Designing a minibinder against a Sphingomonas DUF3833 family protein

The target is a DUF3833 family protein from Sphingomonas.

Target sequence: MFRKFAPLLIVGLAGCVATSAPPQVDALAPGFAPLAFFDGHTEGRGVLRVIASKPRTVHVTGTGRLGPDGALSLVQRIDQEGKQPRTRTWSLKPNRSGGYSSMLSDATGPVLVATDRGRLHIRFRTKGDVRVEQWLVLEPGGRVARNHLVARKFGLRVAVLDETITKID

Starting binder: DEDEDEDEELSEEEYELYLAFVKVFARYADEKGIDDFEDFIFDSSGFDDFMRAFIELYRRSKARKGGGDADDEEMAEALLELLR

The predicted pose of the binder on its target:
Amino acid sequence: MFRKFAPLLIVGLAGCVATSAPPQVDALAPGFAPLAFFDGHTEGRGVLRVIASKPRTVHVTGTGRLGPDGALSLVQRIDQEGKQPRTRTWSLKPNRSGGYSSMLSDATGPVLVATDRGRLHIRFRTKGDVRVEQWLVLEPGGRVARNHLVARKFGLRVAVLDETITKID
Amino acid sequence: DEDEDEDEELSEEEYELYLAFVKVFARYADEKGIDDFEDFIFDSSGFDDFMRAFIELYRRSKARKGGGDADDEEMAEALLELLR
């Protein structure tokens, strides 16, 4: 997992951001079905790691609704340690090619969403030319998802979020 | 699928660049009194100015013979002067 790690004392903080890996799909888990998973209430808890910073906890509550047009609308309240709470909205609708059309309130351009080898893979840009990539996988039973998010600037990983999301209802 | 894994292995050179970046940025941010690295990195032009200058200084440092950890302190001081 941690390849080419230097022996320097600061390696732990840099290594967690530089070399973190997307979650692996459990062979017993169902493929990720985001409309079903996020319809209703979800609760996420995770750790955000930003370069040169101490890790911070993140708590996310989500309220999703599958509309009559087949689109999911998800509103998330994000409570990050040391920050004011903020709201993020995400919409998601299947398209004809087996992927999804999507919008995110954080995004400054297209939001690309696809299923890849059972993982939900999301890519978008945010303010400040930040490139964000996320992978979500389900655990067996289908009620818990793991989310791995990487943010890059100038091609360098500057932040990683690892989050566990539980479907409440 | 042309998508590469986000956990790409870093070459020794890429890892050294990343460590230099982290050390130099941490020193720069400390001297500038930056308390919230997230806000600085994501919500200010100051980080972009830092990155452009750091990349150029790193390239110059690498072009010198040997390149090494001592260059990190020189780069941090140069960046503090250049971007004051």

Nothing here is measured in a lab: every structure and every outcome is a computer prediction.

Round 1. Does binding get worse or better with K23E/D36A/F47L? Prediction: much worse. In the starting binder, Lys23 in helix 1 rests on target Ile10, loop residue Asp36 forms a salt bridge with target Lys83, and Phe47 in helix 3 lies against target Lys153. The variant cannot be placed reliably on the target, so its contacts are unknown and no single substitution can be blamed. The starting design remains the running best.

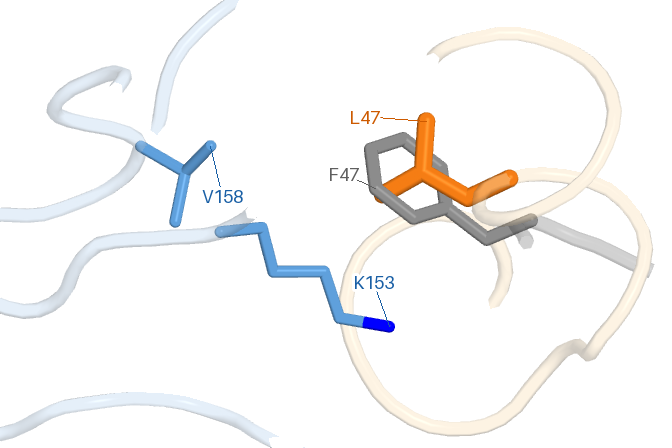
F47L near target Lys153 and Val158, with the old side chain in gray, the new one in orange and target residues in blue. Here and below, any dashes link polar atoms that lie close in one sampled model; the text follows the consensus of the predictions, so the two can differ.

Round 2. How does L10R/K23M/I55A bind compared with the running best? Prediction: more weakly. Binder position 10 loses a faint contact with target Ala18, and position 23 moves from target Ile10 to Pro7. In helix 3, Ala55 no longer reaches target Phe154 as isoleucine does, which may leave that ring less covered. A new salt bridge from binder Glu38 to target Arg56 does not compensate, and the substitutions are dropped.

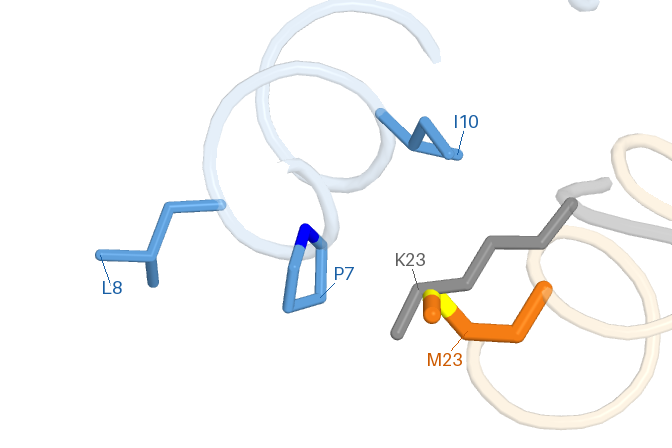
K23M beside target Pro7, Leu8 and Ile10.

Round 3. How does E14Q/A26Y/E38Q stack up against the running best? Prediction: ahead of it. In helix 1, Ala26 only grazes target Ala52, while the larger Tyr26 packs against both Ala52 and Ile10. In helix 2, Gln38 keeps the hydrogen bond to target Gln80 and leaves Lys83, gaining contact with target Val50 and a hydrogen bond to Arg56. Binder position 14 has no stable contact either way. Added packing and an amide that can both donate and accept hydrogen bonds may each help. All three substitutions carry forward.

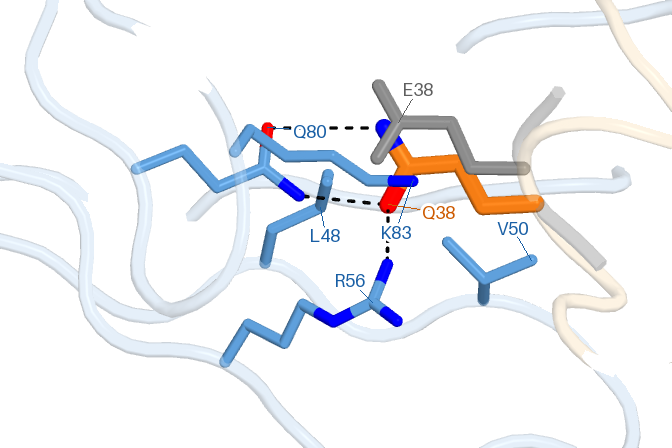
E38Q among target Leu48, Val50, Arg56, Gln80 and Lys83.

Round 4. Is F37P an improvement on the running best? Prediction: yes, an improvement. Binder position 37 sits against target Ala52 before and after, so that contact does not explain the gain. Proline often suits the first turn of a helix and may steady the start of helix 2. Elsewhere, binder Phe42 gains target Val50 and binder Tyr18 gains packing with target Arg157, while binder Leu19 leaves target Val11. Pro37 is kept.

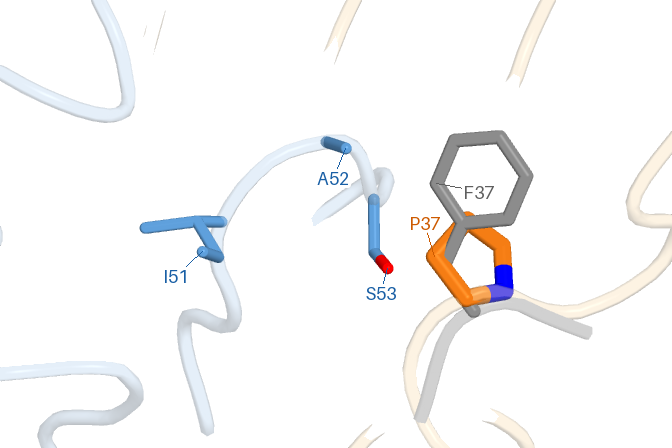
F37P next to target Ile51, Ala52 and Ser53.

Round 5. Does F21L/F47T/M51F lose affinity for the target? Prediction: yes, affinity is lost. Binder Leu21 holds target Ile51 but lets go of Leu156, and binder Thr47 still meets target Lys153. Binder Phe51 spreads beyond methionine's partner, target Phe154, to Lys153, Leu156 and Val158. However, binder Phe25 loses target Ile51, and binder Ile41 loses its backbone hydrogen bond to target Lys153. Redistributing this much bulk may unsettle the neighboring fit. The variant is set aside.

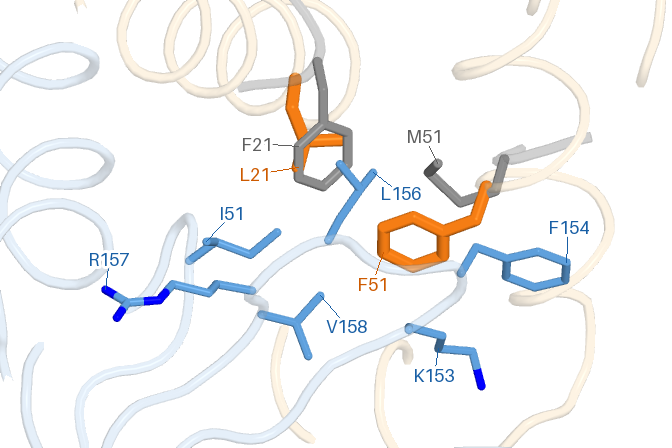
M51F and F21L with target Ile51, Lys153, Phe154, Leu156 and Val158.

Round 6. Does F25R/D30A/F47I bind more tightly than the running best? Prediction: no, far less tightly. Beforehand, binder Phe25 covers target Ile51 and Ala52, binder Phe47 meets target Lys153, and binder Asp30 has no regular partner. The variant yields no trustworthy arrangement with the target. Putting a charged arginine on a hydrophobic patch is a plausible cost, as is removing the ring at binder position 47, but the effects cannot be separated. Nothing carries forward.

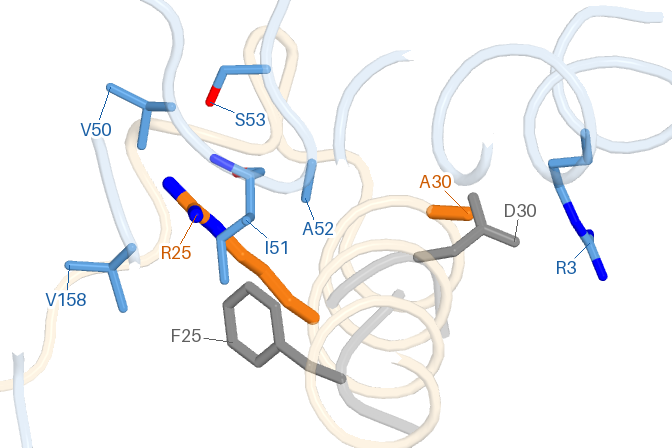
F25R and D30A, laid onto the earlier design's pose, near target Arg3, Ile51, Ala52 and Ser53.

Round 7. Is binding better or worse with F25Y/E31Q/Q38Y? Prediction: worse, most likely. Binder Tyr25 keeps target Ala52 but loses Ile51, perhaps because its hydroxyl suits that nonpolar surface poorly. Binder Tyr38 lies against target Leu48, Gln80 and Lys83, giving up glutamine's contact with target Val50 and its hydrogen bonds to Arg56 and Gln80, another possible cost. Binder position 31 stays uninvolved. The running best stands.

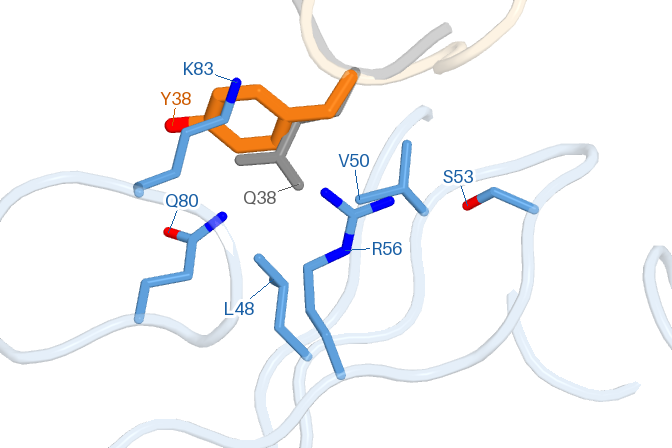
Q38Y among target Leu48, Val50, Arg56, Gln80 and Lys83.

Round 8. Compared with the running best, how does L17F/Q38D/D48L bind? Prediction: much more weakly. In helix 3, Leu48 still touches target Phe154 but cannot make aspartate's salt bridge to Lys153. Binder Asp38 keeps target Val50, pairs with Arg56 and hydrogen bonds to Ser53, yet no longer bonds to target Gln80. Binder Phe17 loses leucine's light touch on target Leu156. The missing polar links may outweigh the new ones, and the set is discarded.

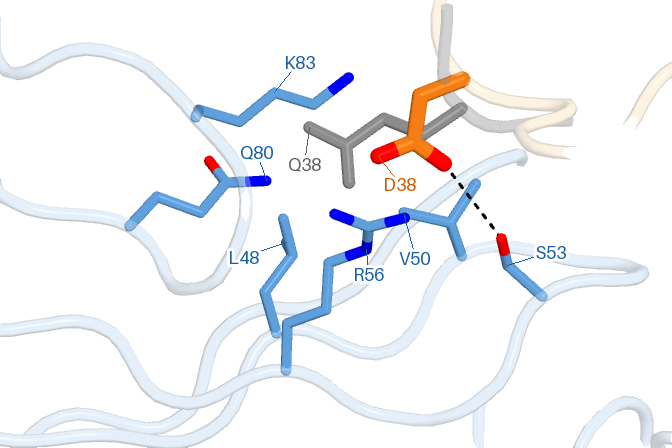
Q38D with target Val50, Ser53, Arg56 and Gln80.

Round 9. Where does Y26T stand against the running best? Prediction: roughly level. Binder Thr26 gives up target Ala6 but still reaches Ile10 and Ala52, while binder Phe42 slips off target Val50. A large aromatic ring therefore seems unnecessary at this spot in helix 1. With no clear gain, the binder keeps Tyr26.

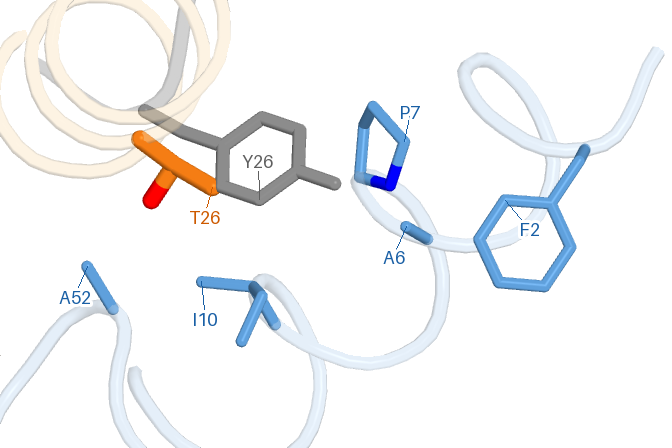
Y26T near target Ala6, Pro7, Ile10 and Ala52.

Round 10. Does D7E improve on the running best? Prediction: no, the two are roughly equal. Near the binder's N terminus, Asp7 has no lasting contact, whereas the longer Glu7 hydrogen bonds to target Gln24. Such an outlying bond may add little because water competes for both partners. The substitution is not adopted in this round.

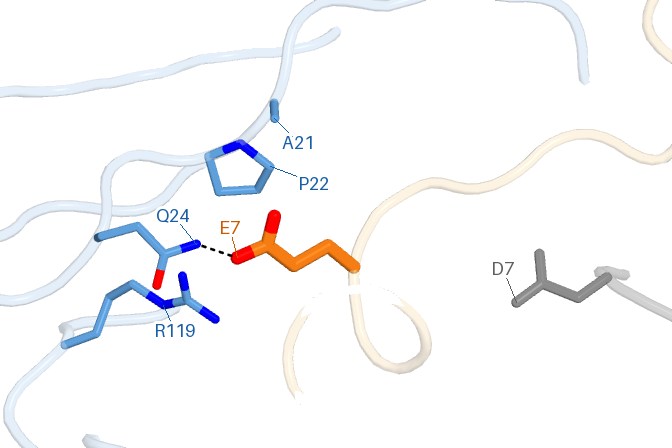
D7E, with the old binder laid onto the new pose, near target Ala21, Pro22, Gln24 and Arg119.

Round 11. Does L17A/F25Y/D36R cost the binder affinity? Prediction: yes, a great deal. Binder Asp36 forms salt bridges with target Arg56 and Lys83, and its replacement puts a positive charge beside that same arginine. Binder Tyr25 loses target Ile51, and binder Ala17 falls short of target Leu156. The binder shifts, its Pro37 leaving target Ala52 and its Gln38 losing its hydrogen bonds. Charge repulsion probably contributes, though it is not tested alone. The running best is unchanged.

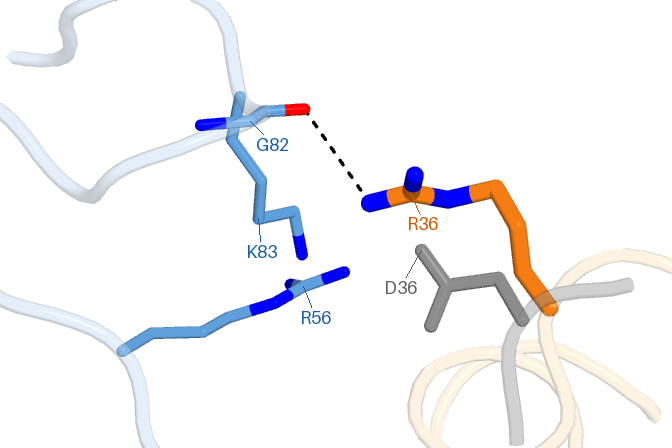
D36R beside target Arg56, Gly82 and Lys83.

Round 12. Does D7E/Y18E/F21L hold the target more tightly than the running best does? Prediction: yes, more tightly. In helix 1, Glu18 gives up target Ala18 but preserves tyrosine's packing against target Leu156 and Arg157 and its hydrogen bond to the Arg157 backbone. It also adds a salt bridge to that arginine. Binder Leu21 retains target Ile51 and Leu156, and binder Glu7 finds no steady partner.

Nearby, binder Gln14 now bonds to the backbone of target Gly155, while binder Tyr15 and Leu17 settle on target Ala18 and Leu156, respectively. The charge pair and smaller side chains may together seat the helix better. All three substitutions carry forward.

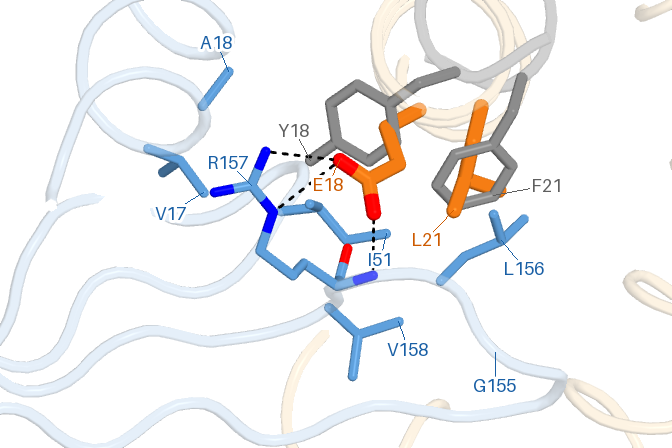
Y18E and F21L with target Ala18, Ile51, Gly155, Leu156 and Arg157.

Round 13. How does Y26T bind compared with this new running best? Prediction: about equally well. This time binder Thr26 touches only target Ala52, losing tyrosine's contact with Ile10. That suggests reaching target Ile10 from here matters little. Tyr26 stays in the binder.

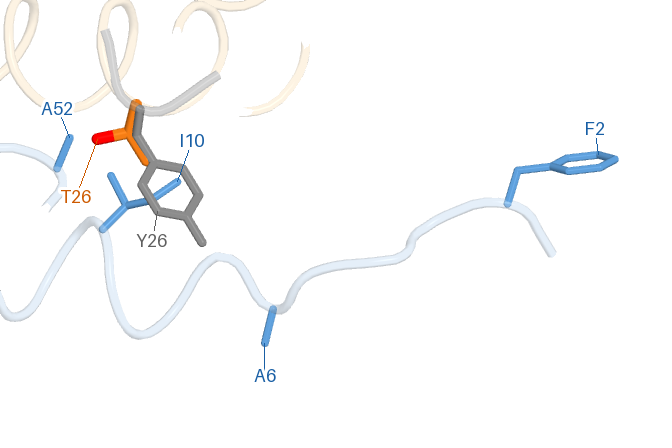
Y26T near target Phe2, Ala6, Ile10 and Ala52.

Round 14. How does K23M/R27H/D30P stack up against the running best? Prediction: far behind it. Binder position 23 trades target Ile10 for Phe5, and binder His27 loses arginine's glancing contact with target Pro7. Binder position 30 has no stable contact either way, but a proline within helix 1 lacks the backbone hydrogen that a helix uses and may distort it. The binder shifts, separating its Gln14, Tyr15 and Leu21 from target Gly155, Ala18 and Leu156, respectively. The variant is dropped.

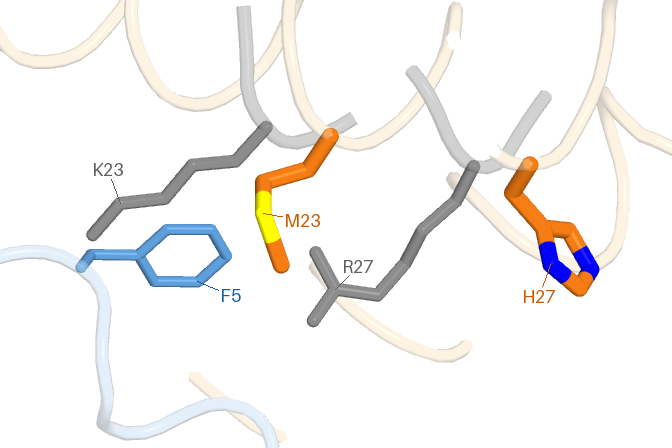
K23M and R27H, with the old binder laid onto the new pose, near target Phe5.

Round 15. Is L19D/K23E/D43N an improvement on the running best? Prediction: no, roughly equal. Binder Asp19 loses a marginal contact with target Ala14, and binder Glu23 only brushes target Ile10 and Val11, where lysine packs against Ile10. Binder position 43 remains unengaged. Binder Tyr15 also leaves target Ala18, and binder Asp39 loses its salt bridge to target Lys83, so these contacts appear dispensable here. The substitutions are not kept.

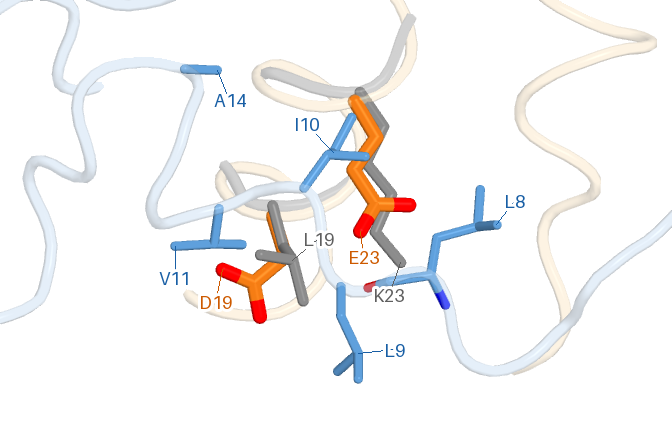
K23E and L19D alongside target Ile10, Val11 and Ala14.

The best design overall comes from round 12. It carries D7E/E14Q/Y18E/F21L/A26Y/F37P/E38Q, has a confidently modelled interface and is predicted to bind far better than the start.

Final binder: DEDEDEEEELSEEQYELELALVKVFYRYADEKGIDDPQDFIFDSSGFDDFMRAFIELYRRSKARKGGGDADDEEMAEALLELLR

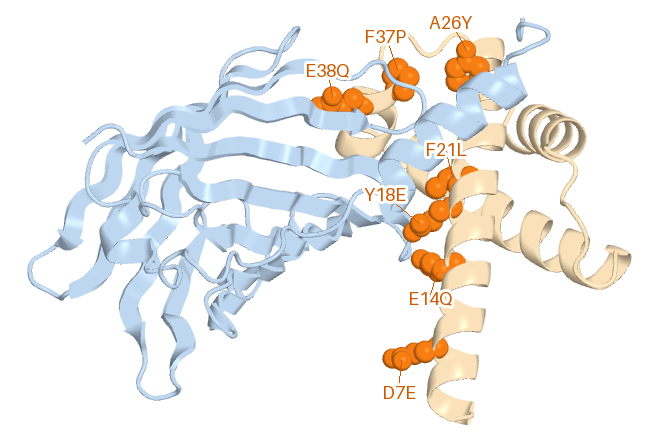
The whole final complex, with the target in pale blue, the binder in pale orange and side chains that differ from the start as orange spheres.

What does this target want from a binder? The predictions favor hydrophobic cover for two target stretches, Val50 to Ala52 and Lys153 to Val158. Binder Leu21, Phe25, Ile41, Phe42 and Phe47 supply much of it, while binder Met51 and Ile55 rest on target Phe154. Every variant that replaces binder Phe25 or Phe47 fares worse, although neither is changed alone. Proline at binder position 37 is the one substitution shown to help by itself, and position 26 accepts tyrosine or threonine.

Around that core, the predictions favor acids facing the target's basic residues: binder Glu18 for target Arg157, binder Asp36 for target Arg56 and Lys83, and binder Asp48 for target Lys153. Glutamine suits binder position 38, where it bonds to both target Arg56 and Gln80. Judging from combined substitutions, the things to avoid in the binder are a positive charge at 36, polar groups at 25, smaller side chains at 47 or 55, loss of the acid at 48, and a proline at 30 within helix 1.